Biochemist: How does a binder grip a site made largely of loop, where greasy leucines sit among charged side chains that favor water? That is the problem posed by the S4 domain-containing protein YaaA.

The target sequence is: MKEVKISTEYIKLDQFLKWVGVCDTGVDAKHFILDGNVKVNGELELRRGRKLYPEDKVEAGGTQFLVK

The starting minibinder, 94 residues long, is: QQEQLKKEDKAIRDNLTGVLEDEDEDAAIATIYRKKYTKSFAEMEKRRLKMAAKASPAEAKLMRERLAKLKEFFKEFLKKLEEKRRLLALAASQ

Predicted structure:
């Protein structure tokens, strides 16, 4: 599991996926998310604008991330 | 095992509640949500029924009762999502 520190209160999922390098662009992130490739806290997540707070767990691209 | 299912139920309820509050969806996105979340819920239901089939009669009864409550929640979620889709489609036609 990779720990990812954020400097803001939250980060949106599409922004997060670009930040960690899973997706290159916002359009790529939107499609990646809608295709069902992301789980947050163990549940399928389809919202590109899902707010991720510290302690949220993201599964994407074969990697598990923990937001800090 | 019952504590794990309780945590999973909370995660499911919280996720679906958040979907209804999504500010970035339109009618087409809402349609995609309905299809994919219905499939995801069906897969979870199938897994839980397999778990119940391997459990003692008492544990299986509790598992089925928990699943029935979650299924009612999901039915209400679908009703609310369709209402939201209709309002979004109407707004787009203005």
């Amino acid at each position: 599991m990779k720990e990812v520190k954020i400097s803001t209160e939250y980060i949106k999922l599409d922004q997060f996926l670009k930040w960690v390098g899973v997706c290159d662009t916002g359009v790529d992130a939107k499609h990646f998310i809608l295709d069902g490739n992301v789980k947050v806290n163990g549940e399928l997540e389809l919202r590109r604008g899902r707010k991720l707070y510290p302690e949220d767990k993201v599964e994407a691209g074969g990697t598990q991330f923990l937001v800090k | 095992q019952q504590e794990q299912l309780k945590k999973e139920d909370k995660a499911i309820r919280d996720n679906l509640t958040g979907v209804l509050e999504d500010e970035d969806e339109d009618a087409a996105i809402a349609t995609i949500y309905r299809k994919k979340y219905t499939k995801s819920f069906a897969e979870m239901e199938k897994r839980r029924l397999k778990m119940a089939a391997k459990a003692s009669p008492a544990e299986a009864k509790l598992m089925r009762e928990r699943l029935a409550k979650l299924k009612e929640f999901f039915k209400e979620f679908l009703k609310k999502l369709e209402e939201k889709r209709r309002l979004l489609a109407l707004a787009a036609s203005q």

Structural biologist: None of these binders has been made or assayed; structures and outcomes alike are computed. The binder's first two helices and their connecting loop face the target's loop from E43 to R47, along with L34 on a target helix.

Biochemist: Binder K36, in the second helix, rests against target L34 and L46. Would you estimate that K36Q strengthens, weakens or preserves binding?

Structural biologist: Weakens, by this estimate. Glutamine keeps L46 and hydrogen-bonds to the L34 backbone. Elsewhere, binder S40 gains contact with L44, while binder A11 leaves E43. Lysine's longer hydrocarbon stretch may suit the leucines better.

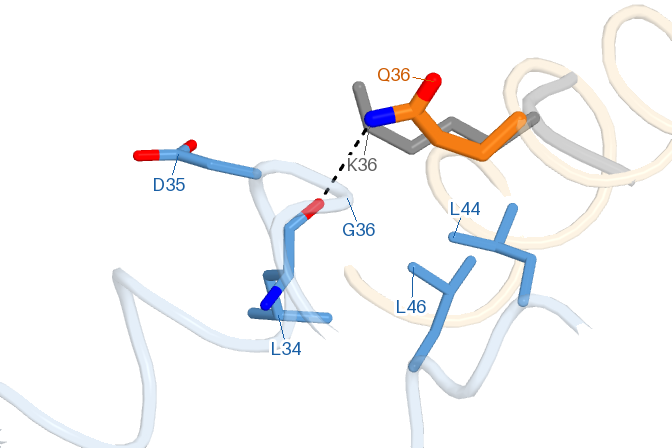
K36Q, with the old side chain gray, the new one orange, and target L34, D35, G36, L44 and L46 blue. Dashes in these pictures mark polar contacts in a single prediction; only those that persist from model to model count as bonds in the text.

Biochemist: Neighboring Y37 lies against target L44 and L46 and hydrogen-bonds to the backbone of both. How does Y37S fare?

Structural biologist: Far worse in the prediction, with no reliable bound arrangement. Serine keeps a hydroxyl but probably cannot reach that backbone or cover the leucines.

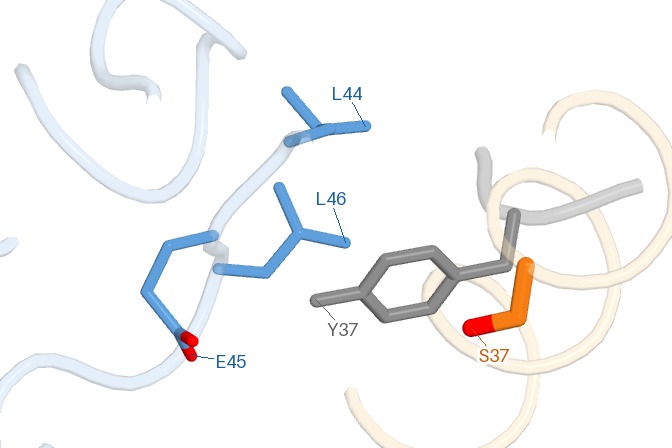
Y37S beside target L44, E45 and L46.

Biochemist: One turn back, binder Y33 contacts target L46. Is Y33V an upgrade or a downgrade?

Structural biologist: A large predicted downgrade, leaving the binder's placement uncertain. Valine is hydrophobic but likely too short to replace the ring, and it favors helices less.

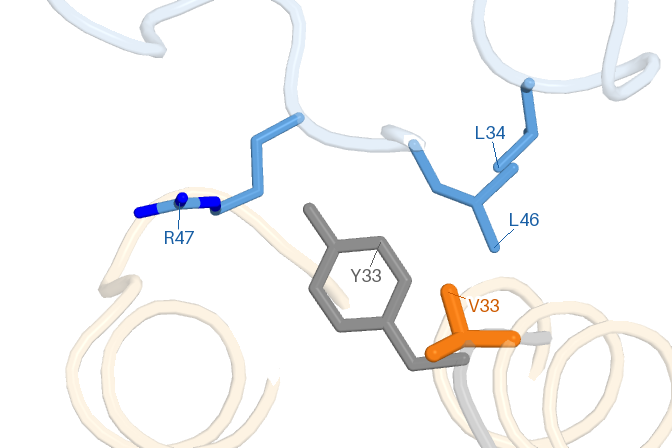
Y33V with target L34, L46 and R47.

Biochemist: D22, in the binder's loop, sits against target R47. What does D22L do to binding?

Structural biologist: Greatly weakens it, by this estimate, and no convincing complex emerges. Leucine removes a negative charge that plausibly complements the arginine.

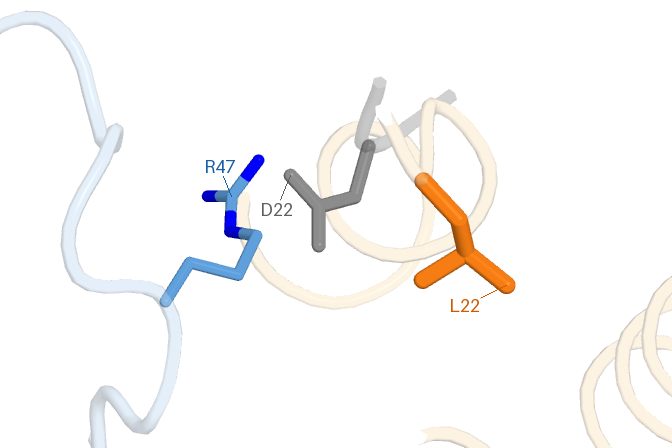
D22L near target R47.

Biochemist: Back to binder Y37 and its hold on L44 and L46. How does Y37R compare with the current lead, still the starting design?

Structural biologist: It is predicted to fare much worse, without a settled docking position. Arginine has length and hydrogen-bond donors, but presumably cannot reproduce the ring's fit against the leucines.

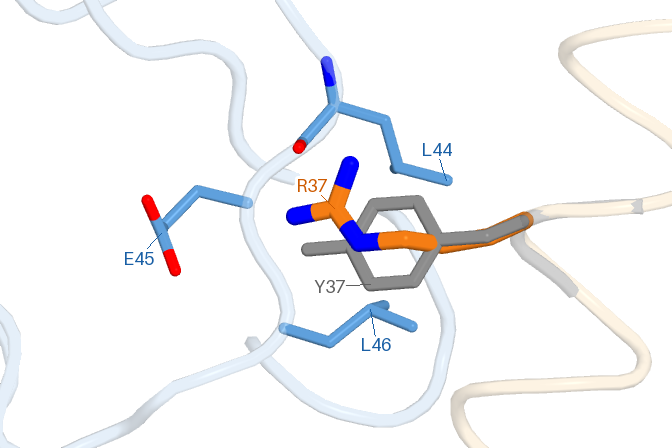
Y37R laid onto the earlier design's pose, with target L44, E45 and L46.

Biochemist: S40, in the binder's second helix, only grazes target L44. Upgrade or downgrade for S40Y?

Structural biologist: A computed upgrade, and it becomes the current lead. Tyrosine lies against target E43 and L44 and hydrogen-bonds to E43, apparently bridging a gap that serine leaves open.

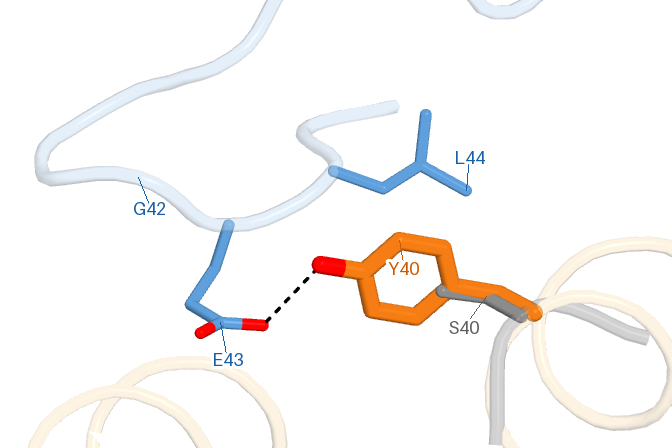
S40Y with target G42, E43 and L44.

Biochemist: In the first helix, binder N15 contacts target E43 and hydrogen-bonds to E45. Does N15K strengthen, weaken or preserve binding?

Structural biologist: Weakens it sharply, as modelled, with no dependable placement. Lysine looks attractive beside glutamates, but target R47 and R50 are also close, so a long positive side chain may be crowded or repelled.

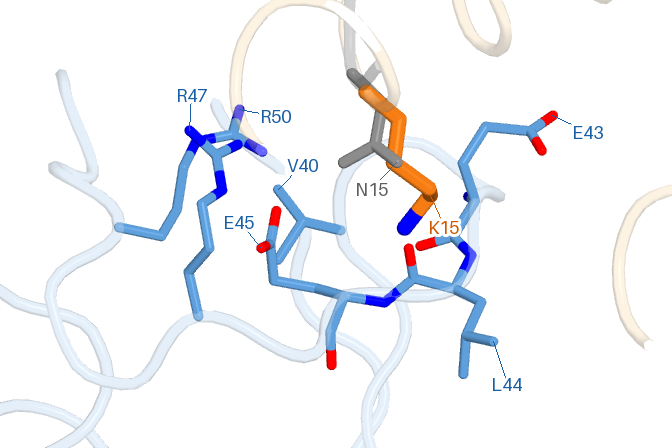
N15K laid onto the earlier design's pose, with target V40, E43, L44, E45, R47 and R50.

Biochemist: A11, on the same binder helix, touches target E43. How does A11Y fare?

Structural biologist: Far worse, the prediction says. Tyrosine keeps E43 and hydrogen-bonds to E45 and the L44 backbone. Binder D22 trades packing for a salt bridge with R47, and binder D24 and I29 pick up target R48 and K30, respectively. However, binder K36 loses L46, and Y37 loses its bond to the L44 backbone. The bulky ring may shift the binder at the expense of more valuable contacts.

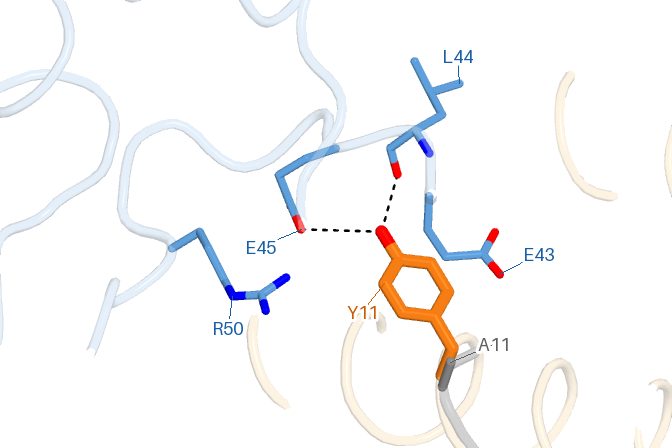
A11Y, with the old binder laid onto the new pose, beside target E43, L44, E45 and R50.

Biochemist: With Y40 present, binder K36 contacts target L34, D35 and L46. Is K36Q an upgrade or a downgrade here?

Structural biologist: A predicted downgrade again. Glutamine keeps L46 and bonds to the backbone of L34 and D35, but binder Y37 loses its bond to the L46 backbone. The added hydrogen bonds seem not to repay the lost packing and that disturbance.

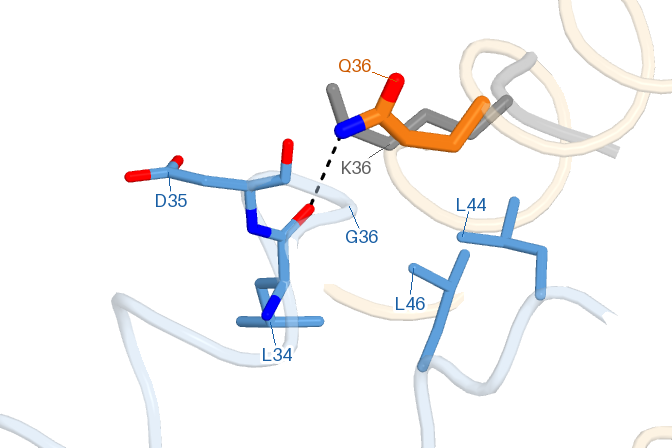
K36Q with target L34, D35, G36, L44 and L46.

Biochemist: Binder N15 still touches E43 and bonds to E45. What is your estimate for N15T?

Structural biologist: Stronger predicted binding, so it joins S40Y in the current lead. Threonine only brushes target E43, L44, E45, R47 and R50, and those contacts don't explain the gain. Perhaps a compact, neutral residue fits this charged patch more easily.

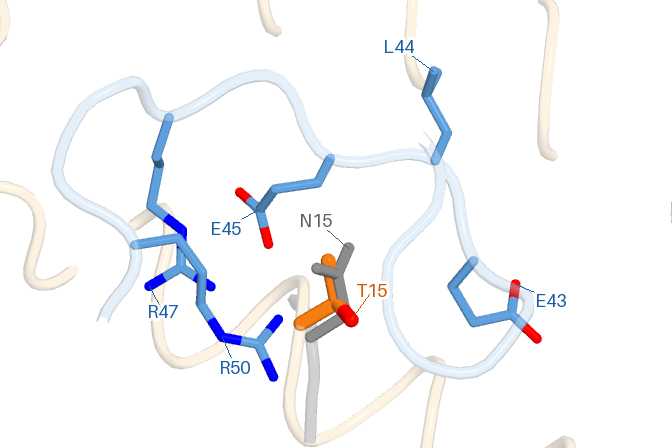
N15T among target E43, L44, E45, R47 and R50.

Biochemist: Binder I29, in the second helix, now lightly touches target K30 and L34. How does the I29W variant compare?

Structural biologist: It fares far worse in the model, which cannot place the binder with confidence. Light contact need not mean spare room, and tryptophan may simply be too large.

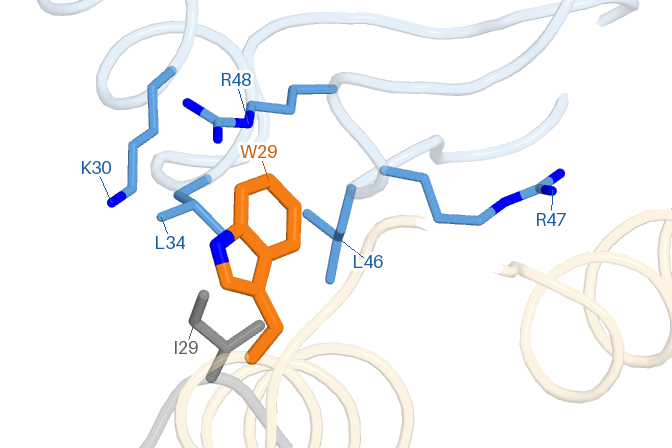
I29W with target K30, L34, L46, R47 and R48.

Biochemist: Binder Y40 covers E43 and L44 and bonds to E43. Upgrade or downgrade for Y40S?

Structural biologist: A steep downgrade, as computed. Serine merely skims L44, and binder A11 loses contact with E43. This suggests the tyrosine still matters with T15 in place.

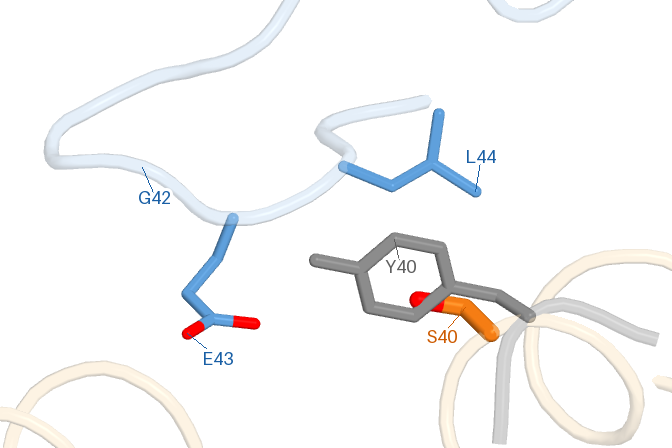
Y40S beside target G42, E43 and L44.

Biochemist: Y40G replaces that same ring over E43 and L44. Does it strengthen, weaken or preserve binding?

Structural biologist: Weakens it greatly, by this estimate, with no trustworthy complex. Glycine offers no side chain for packing and may also loosen the helix.

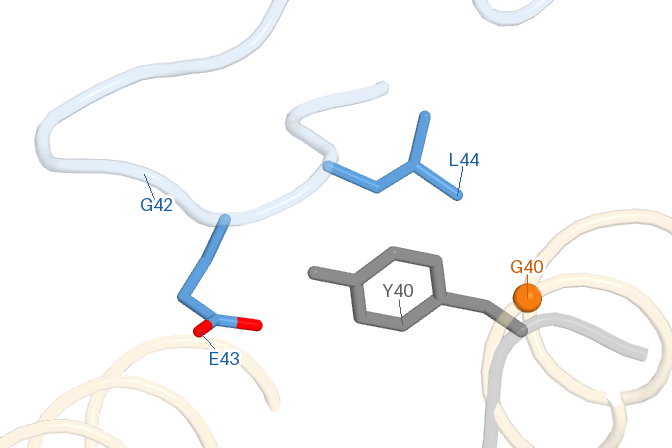
Y40G beside target G42, E43 and L44.

Biochemist: How does Y37I fare, exchanging the binder tyrosine that bonds to L44 and L46 for a purely hydrophobic residue?

Structural biologist: Much worse in the prediction, and the binding geometry is unresolved. Isoleucine lacks both the flat ring and the hydroxyl. Taken with serine and arginine, that suggests this position needs shape and hydrogen bonding together.

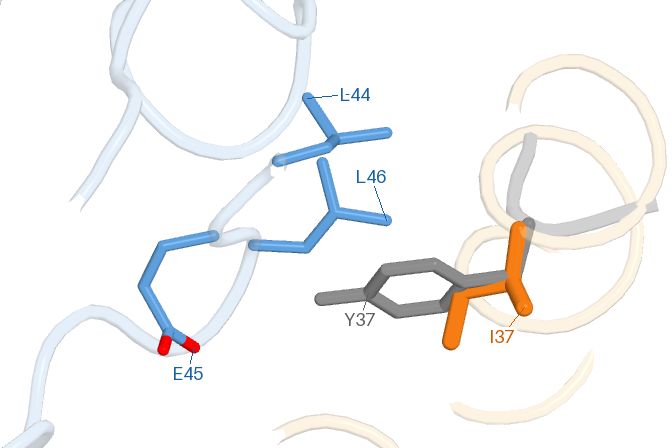
Y37I laid onto the earlier design's pose, with target L44, E45 and L46.

Biochemist: Binder Y40 has the acidic E43 as its hydrogen-bond partner. Is Y40R an upgrade or a downgrade?

Structural biologist: A large modelled downgrade, with no clear way of docking. Arginine could pair with glutamate in principle, but charge apparently cannot substitute for the ring's packing on E43 and L44.

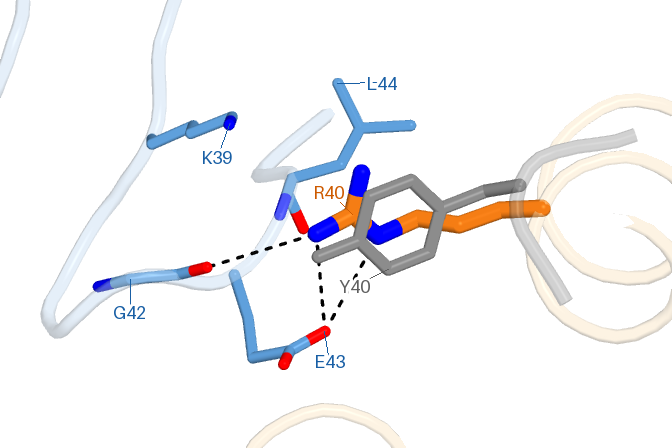
Y40R with target K39, G42, E43 and L44.

Biochemist: Binder I12, in the first helix, leans on target E43. What do you expect I12F to do to binding?

Structural biologist: Strengthen it, by this estimate, so the swap enters the current lead. Phenylalanine still lies against E43, while binder A11 loses that contact and binder E8 no longer sits close to E43. Easing the repulsion between those glutamates may help, as may the ring's broader face.

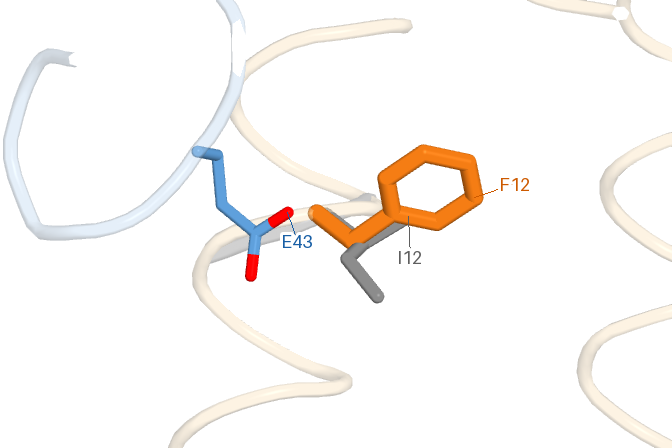
I12F beside target E43.

Biochemist: Which design comes out best overall?

Structural biologist: The one carrying I12F+N15T+S40Y. It is predicted to bind far better than the start, with a confidently modelled interface.

Its sequence is: QQEQLKKEDKAFRDTLTGVLEDEDEDAAIATIYRKKYTKYFAEMEKRRLKMAAKASPAEAKLMRERLAKLKEFFKEFLKKLEEKRRLLALAASQ

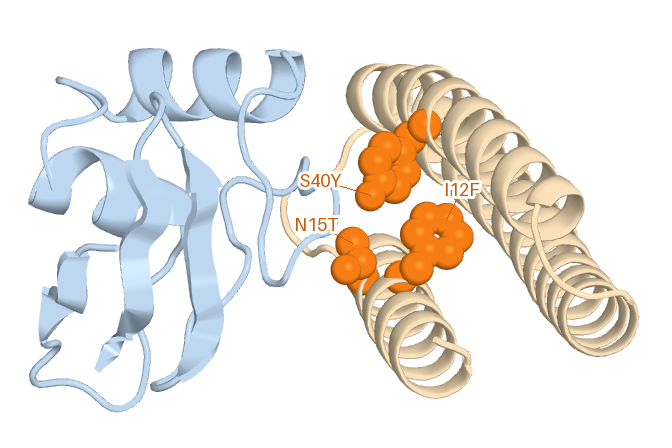
The whole final complex, with the target pale blue, the binder pale orange and the side chains changed by I12F+N15T+S40Y as orange spheres.

Biochemist: So what does this target want from a binder?

Structural biologist: The predictions favor a row of tyrosines on the binder's second helix. Y33 covers target L34 and L46, Y37 covers L44 and L46 while bonding to their backbone, and Y40 covers E43 and L44 while bonding to E43. Beside them, lysine is preferred to glutamine at binder position 36, and isoleucine to tryptophan at 29.

On the first helix, they favor phenylalanine at 12 against target E43 and a small, neutral threonine at 15. Target R47 is met by a backbone hydrogen bond involving binder G18 and by packing from V19 and the acidic D22, though only D22 among these is probed by a swap.

They argue against shrinking the tyrosines, putting leucine at 22, or adding large rings at 11 or 29. They also disfavor lysine at 15 and arginine at 37 or 40, despite the nearby target glutamates. Extra hydrogen bonds appear to be a poor trade when they cost packing on the target's leucines or loosen Y37's hold on the backbone.